The target is a DUF4258 domain-containing protein from Planctomycetia.

Target sequence: MRHRFLWDDEPDIGNVDHIAEHGLTTDDVESAFEDIQKHTTSRSSGRPAIWGVTDDGRMIFVAYEVIDKDENLIYVHTAFEKESD

Starting nanobody binder, numbered sequentially like the target: QVQLVESGGGLVQAGGTLKLSCAASGSVSRIKFLAWYRQAPGKQRELVASILSNGDIDYADSVKGRFTISKDNAENTLYLRMNSLKPEDTAVYYCKAIYLRPPPGYDYWGQGTQVTVSS

Predicted complex (target, then binder):
């Protein structure tokens, strides 16, 4: 079952700009959902989260919200790359 | 707020064609997901087709190749063209929208339009 993503490109308040602040594109996040390493929870928000590997091999954390279970439709709240130390 | 009004249902012979419309009004700029669902008597509601604001479309396997979802952004109207209709397509068809402010989105549903396919 493939994940479907609600991307909000509204400047400053949308999630596209939020992940871009961490150097990530929507394609980076979507690719990480194709290579999930771990399911977890965001400590700060309690939201479901994953650690996944992007197509170019980066490990990223993604915290999200399920908008519609029938469609596997999610809203990504934040994403960032794993620190290397 | 969003209001959804379906139209275009009716009685049709098997093999026939219908085009359903769902007119959206209100705060439509934040609708990120539009879909057609259907529910036959005694059955669970099921997804028929959906479209994301970025143009990503999905169909239930049972309707692929026969049904086409589309939208007209100028008229804020969602369509479902149904070709090669079968008696098993008989159901009430519902329009669904997800409106993305505030997150998480709000689900809005129309009242439904009846489609009846006779053999």
């Amino acid at each position: 079952m493939r994940h479907r993503f609600l991307w909000d490109d509204e400047p400053d308040i949308g999630n596209v700009d939020h992940i871009a602040e961490h150097g990530l594109t929507t394609d980076d996040v979507e690719s990480a959902f194709e290579d999930i390493q771990k399911h977890t929870t965001s400590r700060s928000s309690g939201r479901p989260a994953i650690w996944g590997v992007t197509d170019d091999g980066r490990m990223i954390f993604v915290a999200y919200e399920v908008i519609d279970k029938d469609e596997n439709l999610i809203y990504v709240h934040t994403a960032f790359e794993k620190e290397s130390d | 707020q969003v209001q959804l009004v379906e139209s275009g249902g009716g009685l049709v012979q098997a093999g026939g064609t219908l085009k359903l419309s769902c007119a959206a009004s209100g705060s439509v700029s934040r609708i990120k997901f539009l879909a057609w669902y259907r529910q036959a008597p005694g059955k669970q509601r099921e997804l028929v087709a959906s479209i994301l604001s970025n143009g990503d479309i999905d169909y239930a396997d049972s309707v692929k190749g026969r049904f086409t979802i589309s939208k007209d952004n100028a008229e804020n109207t969602l369509y479902l063209r149904m070709n090669s209709l079968k008696p098993e397509d008989t159901a009430v068809y519902y329009c669904k929208a997800i409106y993305l402010r505030p997150p998480p989105g709000y689900d809005y549903w129309g009242q439904g339009t009846q489609v009846t396919v006779s053999s």

All structures and binding effects here are computed predictions, not experimental findings.

Weaker or stronger: the binder with leucine 100 to lysine, at a CDR3 position that rests against the target's Asp8 and Tyr75?

Much weaker, the model predicts, and it cannot place this mutant reliably. Although lysine could pair with an aspartate, the site probably needs nonpolar contact more. The starting design remains the parent sequence, the best so far and the one each mutant is built on and compared with.

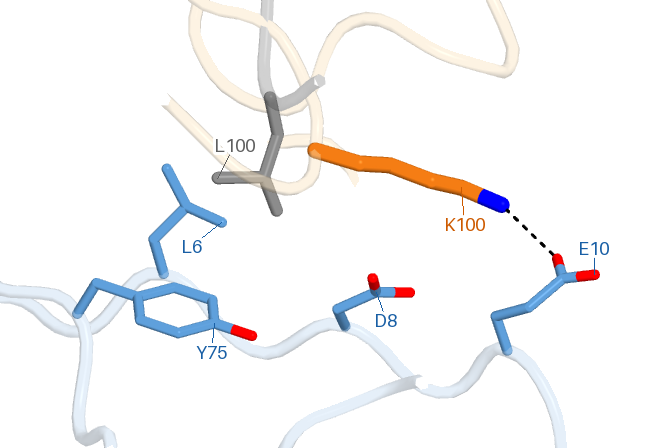
Leucine 100 to lysine near the target's Leu6, Asp8 and Tyr75, with the old side chain gray, the new one orange and target residues blue. Here and below, any dashes link polar atoms that lie close in one sampled model; only those that persist from model to model count as bonds in the text.

Would leucine 52 to tyrosine, where CDR2 leans on the target's Arg4, make the binder better?

Probably not; it looks far worse in the prediction, with no dependable binding arrangement. The larger ring may not fit beside Arg4, and the parent sequence stays.

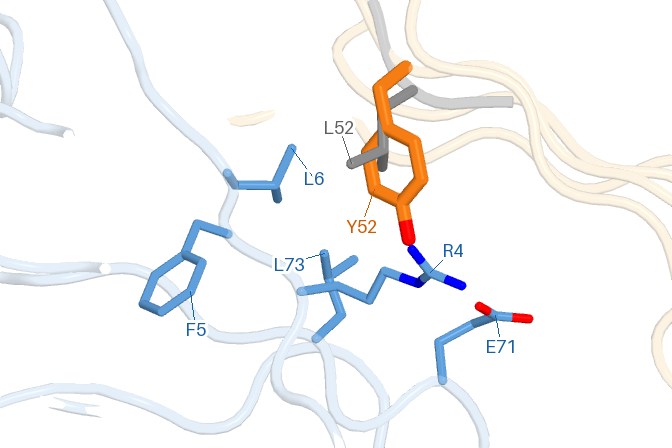
Leucine 52 to tyrosine beside the target's Arg4, Phe5 and Leu6.

Does affinity go up or down when leucine 52 to tyrosine, against the target's Arg4, is joined by aspartate 58 to glutamate, near the target's like-charged Glu71?

Sharply down, by prediction, and the placement is again uncertain. Tyrosine alone already does comparable harm, and glutamate, which keeps the negative charge, offers no rescue.

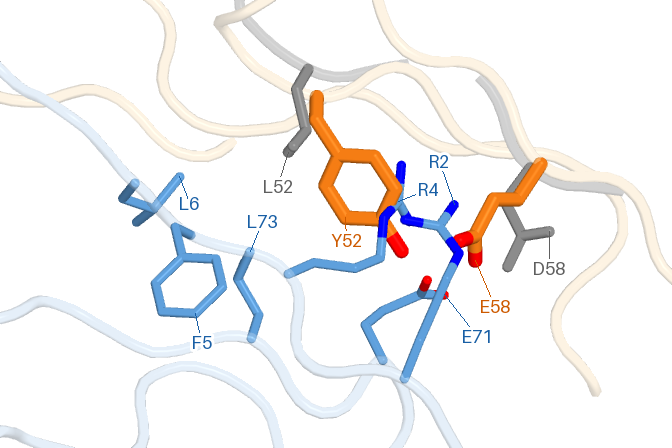
Leucine 52 to tyrosine and aspartate 58 to glutamate, overlaid on the parent complex near the target's Arg2, Arg4 and Glu71.

Weaker or stronger: the binder with isoleucine 57 to threonine, a CDR2 residue that only grazes the target's Arg2 and Arg4?

Neither, as modelled. Threonine grazes the same residues, suggesting that this side chain matters little. Elsewhere, the binder's Arg101 loses its salt bridge to the target's Asp8 at no evident cost. The replacement is not kept.

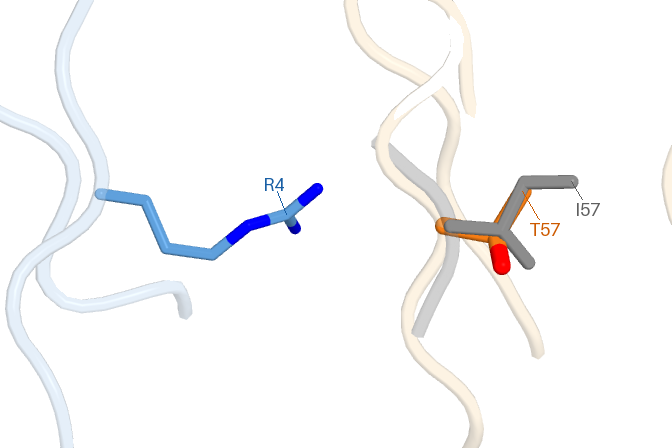
Isoleucine 57 to threonine near the target's Arg4.

Would arginine 30 to lysine with aspartate 56 to serine improve the binder? Arg30 in CDR1 forms salt bridges with the target's Asp8 and Glu10, and Asp56 in CDR2 with its Arg2 and Arg4.

Probably not; predicted binding is worse, and the complex is poorly defined. Lysine keeps its position's charge while serine gives one up, which makes serine the likelier culprit, though the effects are not separated.

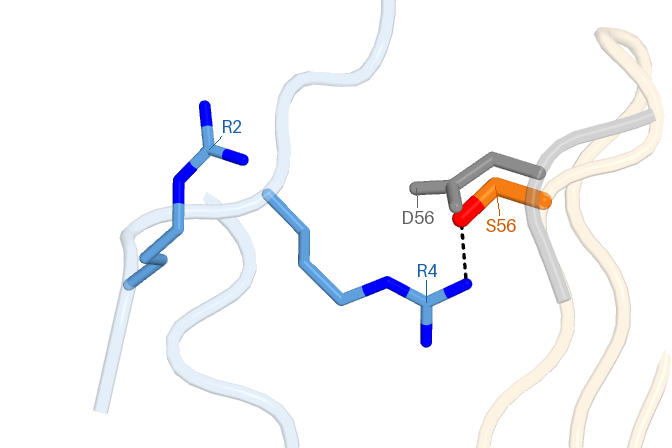
Aspartate 56 to serine beside the target's Arg2 and Arg4.

Which way does affinity move with leucine 52 to phenylalanine and aspartate 58 to glycine, which alter the contact with the target's Arg4 and remove a negative charge near its Glu71?

Down, the model expects, without settling on a placement. Any relief of repulsion may be outweighed by another ring at 52 or by a looser backbone at glycine.

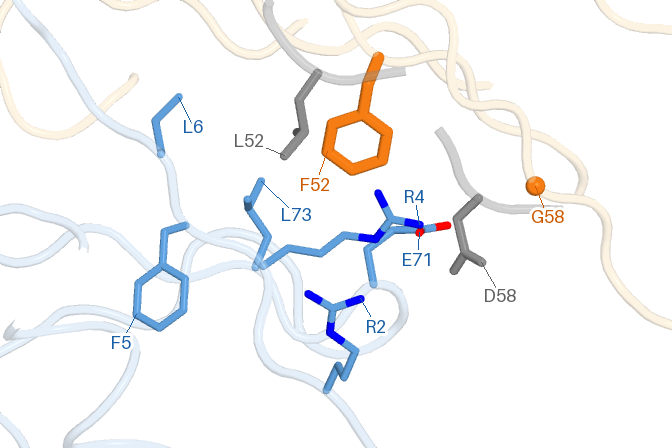
Leucine 52 to phenylalanine and aspartate 58 to glycine near the target's Arg2, Arg4 and Glu71.

Weaker or stronger: the binder with phenylalanine 33 to glutamine and leucine 52 to glutamine? Phe33 in CDR1 lies against the target's Glu71 and Leu73, and Leu52 against its Arg4.

Weaker in the prediction, with no trustworthy arrangement. Both replacements put polar amides where nonpolar side chains met the target, and either could be responsible.

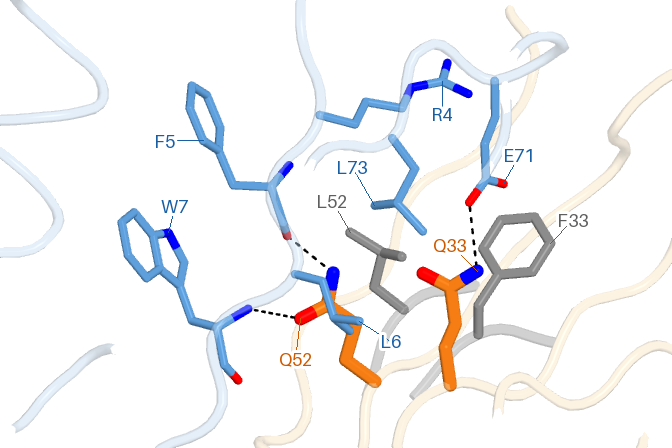
Phenylalanine 33 and leucine 52 each to glutamine, near the target's Arg4, Glu71 and Leu73.

Would aspartate 56 to phenylalanine, replacing the charged partner of the target's Arg2 and Arg4, make the binder better?

Probably not; it is modelled as worse, and its position on the target is unclear. A ring can stack on arginine but cannot form salt bridges, so this lone replacement suggests that the negative charge matters.

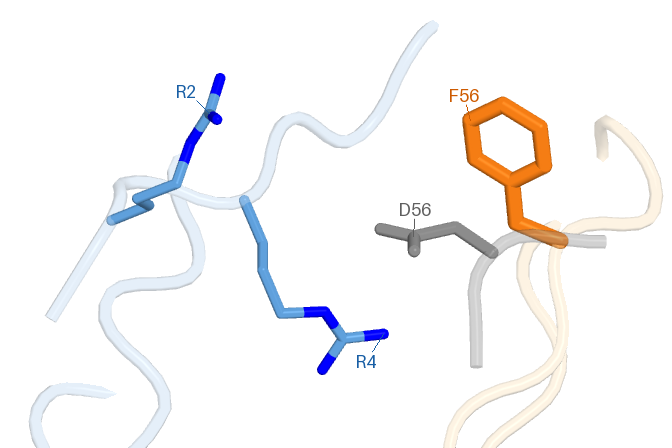
Aspartate 56 to phenylalanine beside the target's Arg2 and Arg4.

Does phenylalanine 33 to leucine, at the contact with the target's Glu71 and Leu73, push affinity up or down?

Up, the model predicts, and this mutant becomes the parent sequence. Leu33 still meets Glu71. The binder's Lys32 now touches the target's Leu6, its Ile98 reaches the target's Asp68, and its Asp58 is no longer close to Glu71. A smaller, still nonpolar side chain may let the surfaces settle together.

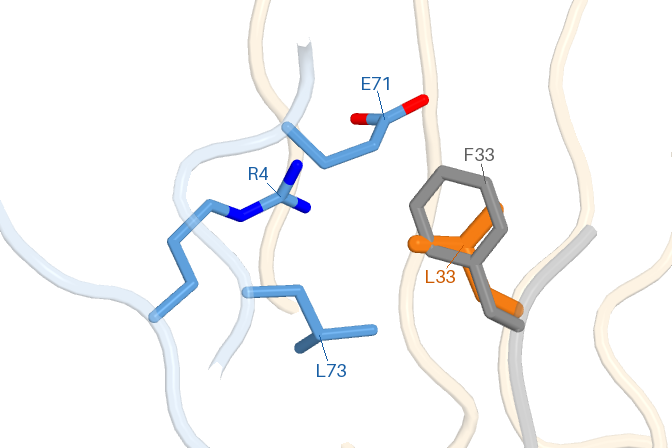
Phenylalanine 33 to leucine near the target's Arg4, Glu71 and Leu73.

Weaker or stronger: the binder with leucine 52 to arginine and leucine 100 to alanine? Leu52 contacts the target's Arg4, while Leu100 now contacts its Leu6 and Asp8.

Far weaker, as computed, with no reliable placement, so neither is kept. Arginine brings a positive charge up to Arg4 and alanine removes most of a nonpolar contact; both plausibly hurt.

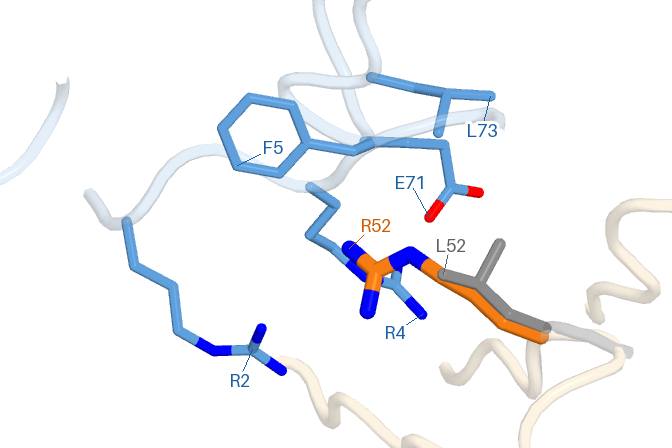
Leucine 52 to arginine, overlaid on the parent complex near the target's Arg2, Arg4 and Phe5.

Would aspartate 58 to tryptophan with leucine 100 to tryptophan improve the binder? Asp58 now only brushes the target's Arg2 and Arg4, and Leu100 sits on its Leu6 and Asp8.

Probably, yes; predicted binding improves, and both enter the parent sequence. Trp58 rests on the target's Met1, while Trp100 spans its Leu6, Ile67 and Tyr75. The binder's framework Tyr37 moves its hydrogen bond from the target's Glu71 to Asp70. Covering more nonpolar surface is the likely benefit, though neither ring can be credited alone.

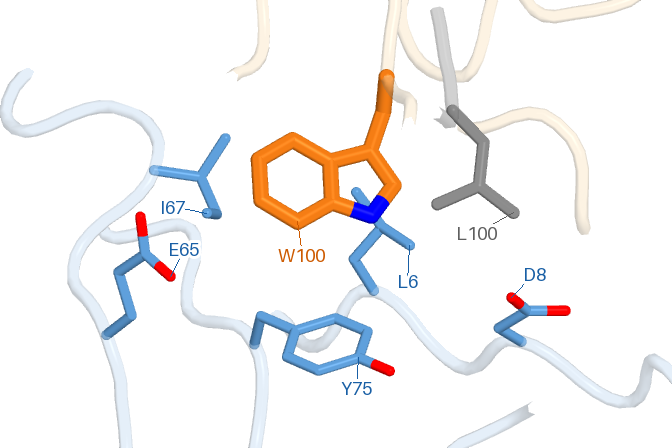
Leucine 100 to tryptophan among the target's Leu6, Asp8, Ile67 and Tyr75.

Does affinity rise or fall with glycine 105 to alanine and aspartate 107 to threonine in CDR3? Gly105 has no lasting target contact, and Asp107 sits near the target's like-charged Asp68.

It rises in the prediction, and both are carried forward. Ala105 only skims the target's Ile67, and Thr107 its Asp68. The binder's Tyr37 returns its hydrogen bond from Asp70 to the target's Glu71, its Lys96 gains a salt bridge there, and its Trp100 hydrogen-bonds to the target's Asp8. Less repulsion, a stiffer loop or both could explain the gain.

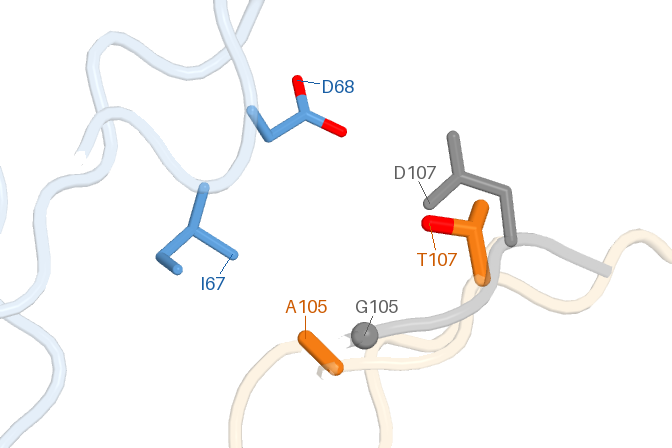
Glycine 105 to alanine and aspartate 107 to threonine near the target's Ile67 and Asp68.

Weaker or stronger: the binder with aspartate 56 to serine and isoleucine 98 to arginine? Asp56 pairs with the target's Arg2 and Arg4, and Ile98 in CDR3 presses against its Asp68.

Much weaker, the model expects, so the parent sequence stands. Ser56 makes a backbone hydrogen bond with Arg4, but the salt bridges are gone. Arg98 hydrogen-bonds to the backbone of the target's Ile67 instead of pairing with Asp68. The binder's Tyr37, Ile57 and Trp100 also lose interactions. Losing the charge at 56 fits the earlier mutants, though arginine may share the blame.

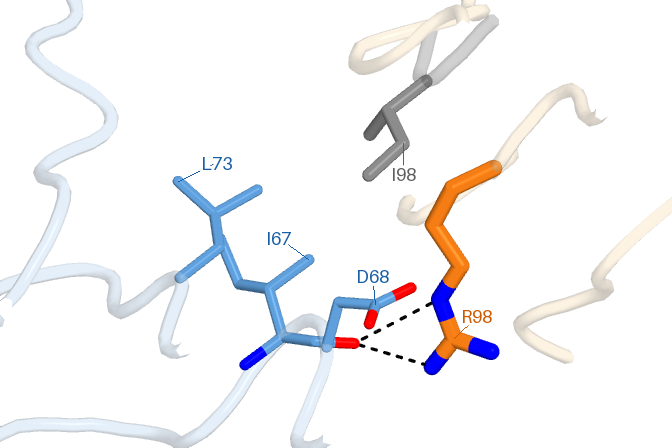
Isoleucine 98 to arginine near the target's Ile67, Asp68 and Leu73.

Would lysine 96 to asparagine with alanine 105 to tryptophan make the binder better? Lys96 in CDR3 bridges the target's Asp68 and Glu71, while Ala105 lightly touches its Ile67.

Probably not; it looks far worse as modelled, and both are dropped. Trp105 does lie against Ile67, but Asn96 holds no steady contact, the binder shifts, and its Tyr37 loses the hydrogen bond to Glu71. The added bulk may displace the binder, or simply fail to repay the lost salt bridges.

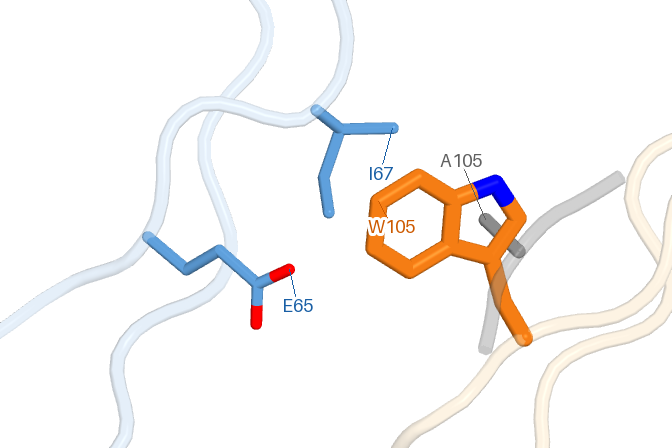
Alanine 105 to tryptophan beside the target's Glu65 and Ile67.

What is your opinion on asparagine 54 to tyrosine in CDR2 with proline 104 to leucine in CDR3, where neither old residue now touches the target consistently: affinity up or down?

Up, by prediction, and both join the parent sequence. Tyr54 lies against the target's Phe5 and Trp7 and hydrogen-bonds to the Phe5 backbone. Leu104 makes no lasting contact, and the binder's Trp100 leaves the target's Ile67. The new aromatic contact is the likelier reason, although leucine could act through loop shape.

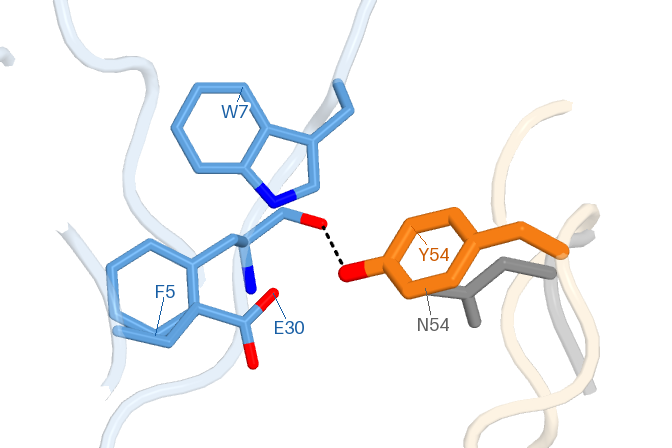
Asparagine 54 to tyrosine near the target's Phe5, Trp7 and Glu30.

Weaker or stronger: the binder with leucine 33 to asparagine and serine 50 to arginine? Leu33 now touches the target's Glu71 and Leu73, and Ser50 in CDR2 hydrogen-bonds to its Arg4 and Glu71.

Far weaker, the model predicts, and no dependable complex emerges. Asparagine makes a nonpolar contact polar, while arginine may be too large for the serine's place and be repelled by Arg4. Neither is kept.

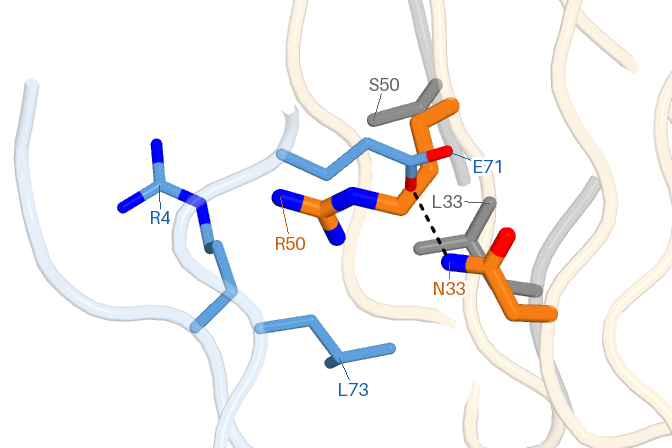
Leucine 33 to asparagine and serine 50 to arginine near the target's Arg4, Glu71 and Leu73.

Which design comes out best overall?

The one carrying Leu33, Tyr54, Trp58, Trp100, Leu104, Ala105 and Thr107. It is predicted to bind far better than the starting design, with a confidently modelled interface.

Final sequence: QVQLVESGGGLVQAGGTLKLSCAASGSVSRIKLLAWYRQAPGKQRELVASILSYGDIWYADSVKGRFTISKDNAENTLYLRMNSLKPEDTAVYYCKAIYWRPPLAYTYWGQGTQVTVSS

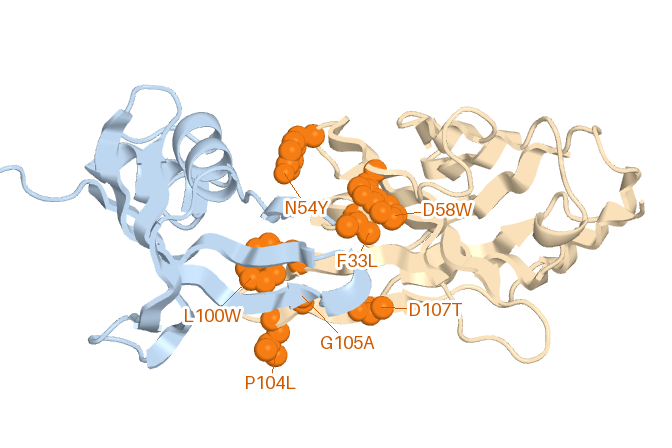
The final complex, with the target pale blue, the binder pale orange and side chains that differ from the start as orange spheres.

What does this target want from a binder?

The predictions favor complementary charges: the binder's Asp56 against the target's Arg2 and Arg4, and its Lys96 against the target's Asp68 and Glu71. The binder's Tyr37 and small, polar Ser50 add hydrogen bonds to Glu71. Medium-sized nonpolar side chains suit binder positions 33, 52 and 98, facing the target's Arg4, Asp68, Glu71 and Leu73.

Large rings are favored at binder position 54 by the target's Phe5 and Trp7, at 58 by its Met1, and at 100 by its Leu6, Asp8 and Tyr75, though each arrived with a second replacement.

The predictions argue against a ring at binder position 52, losing the negative charge at 56, and lysine at 100. With less certainty, since these were changed only in pairs, they also discourage polar residues at 33, arginine at 50 or 98, losing Lys96, bulk at 105 and a negative charge at 107 beside the target's Asp68.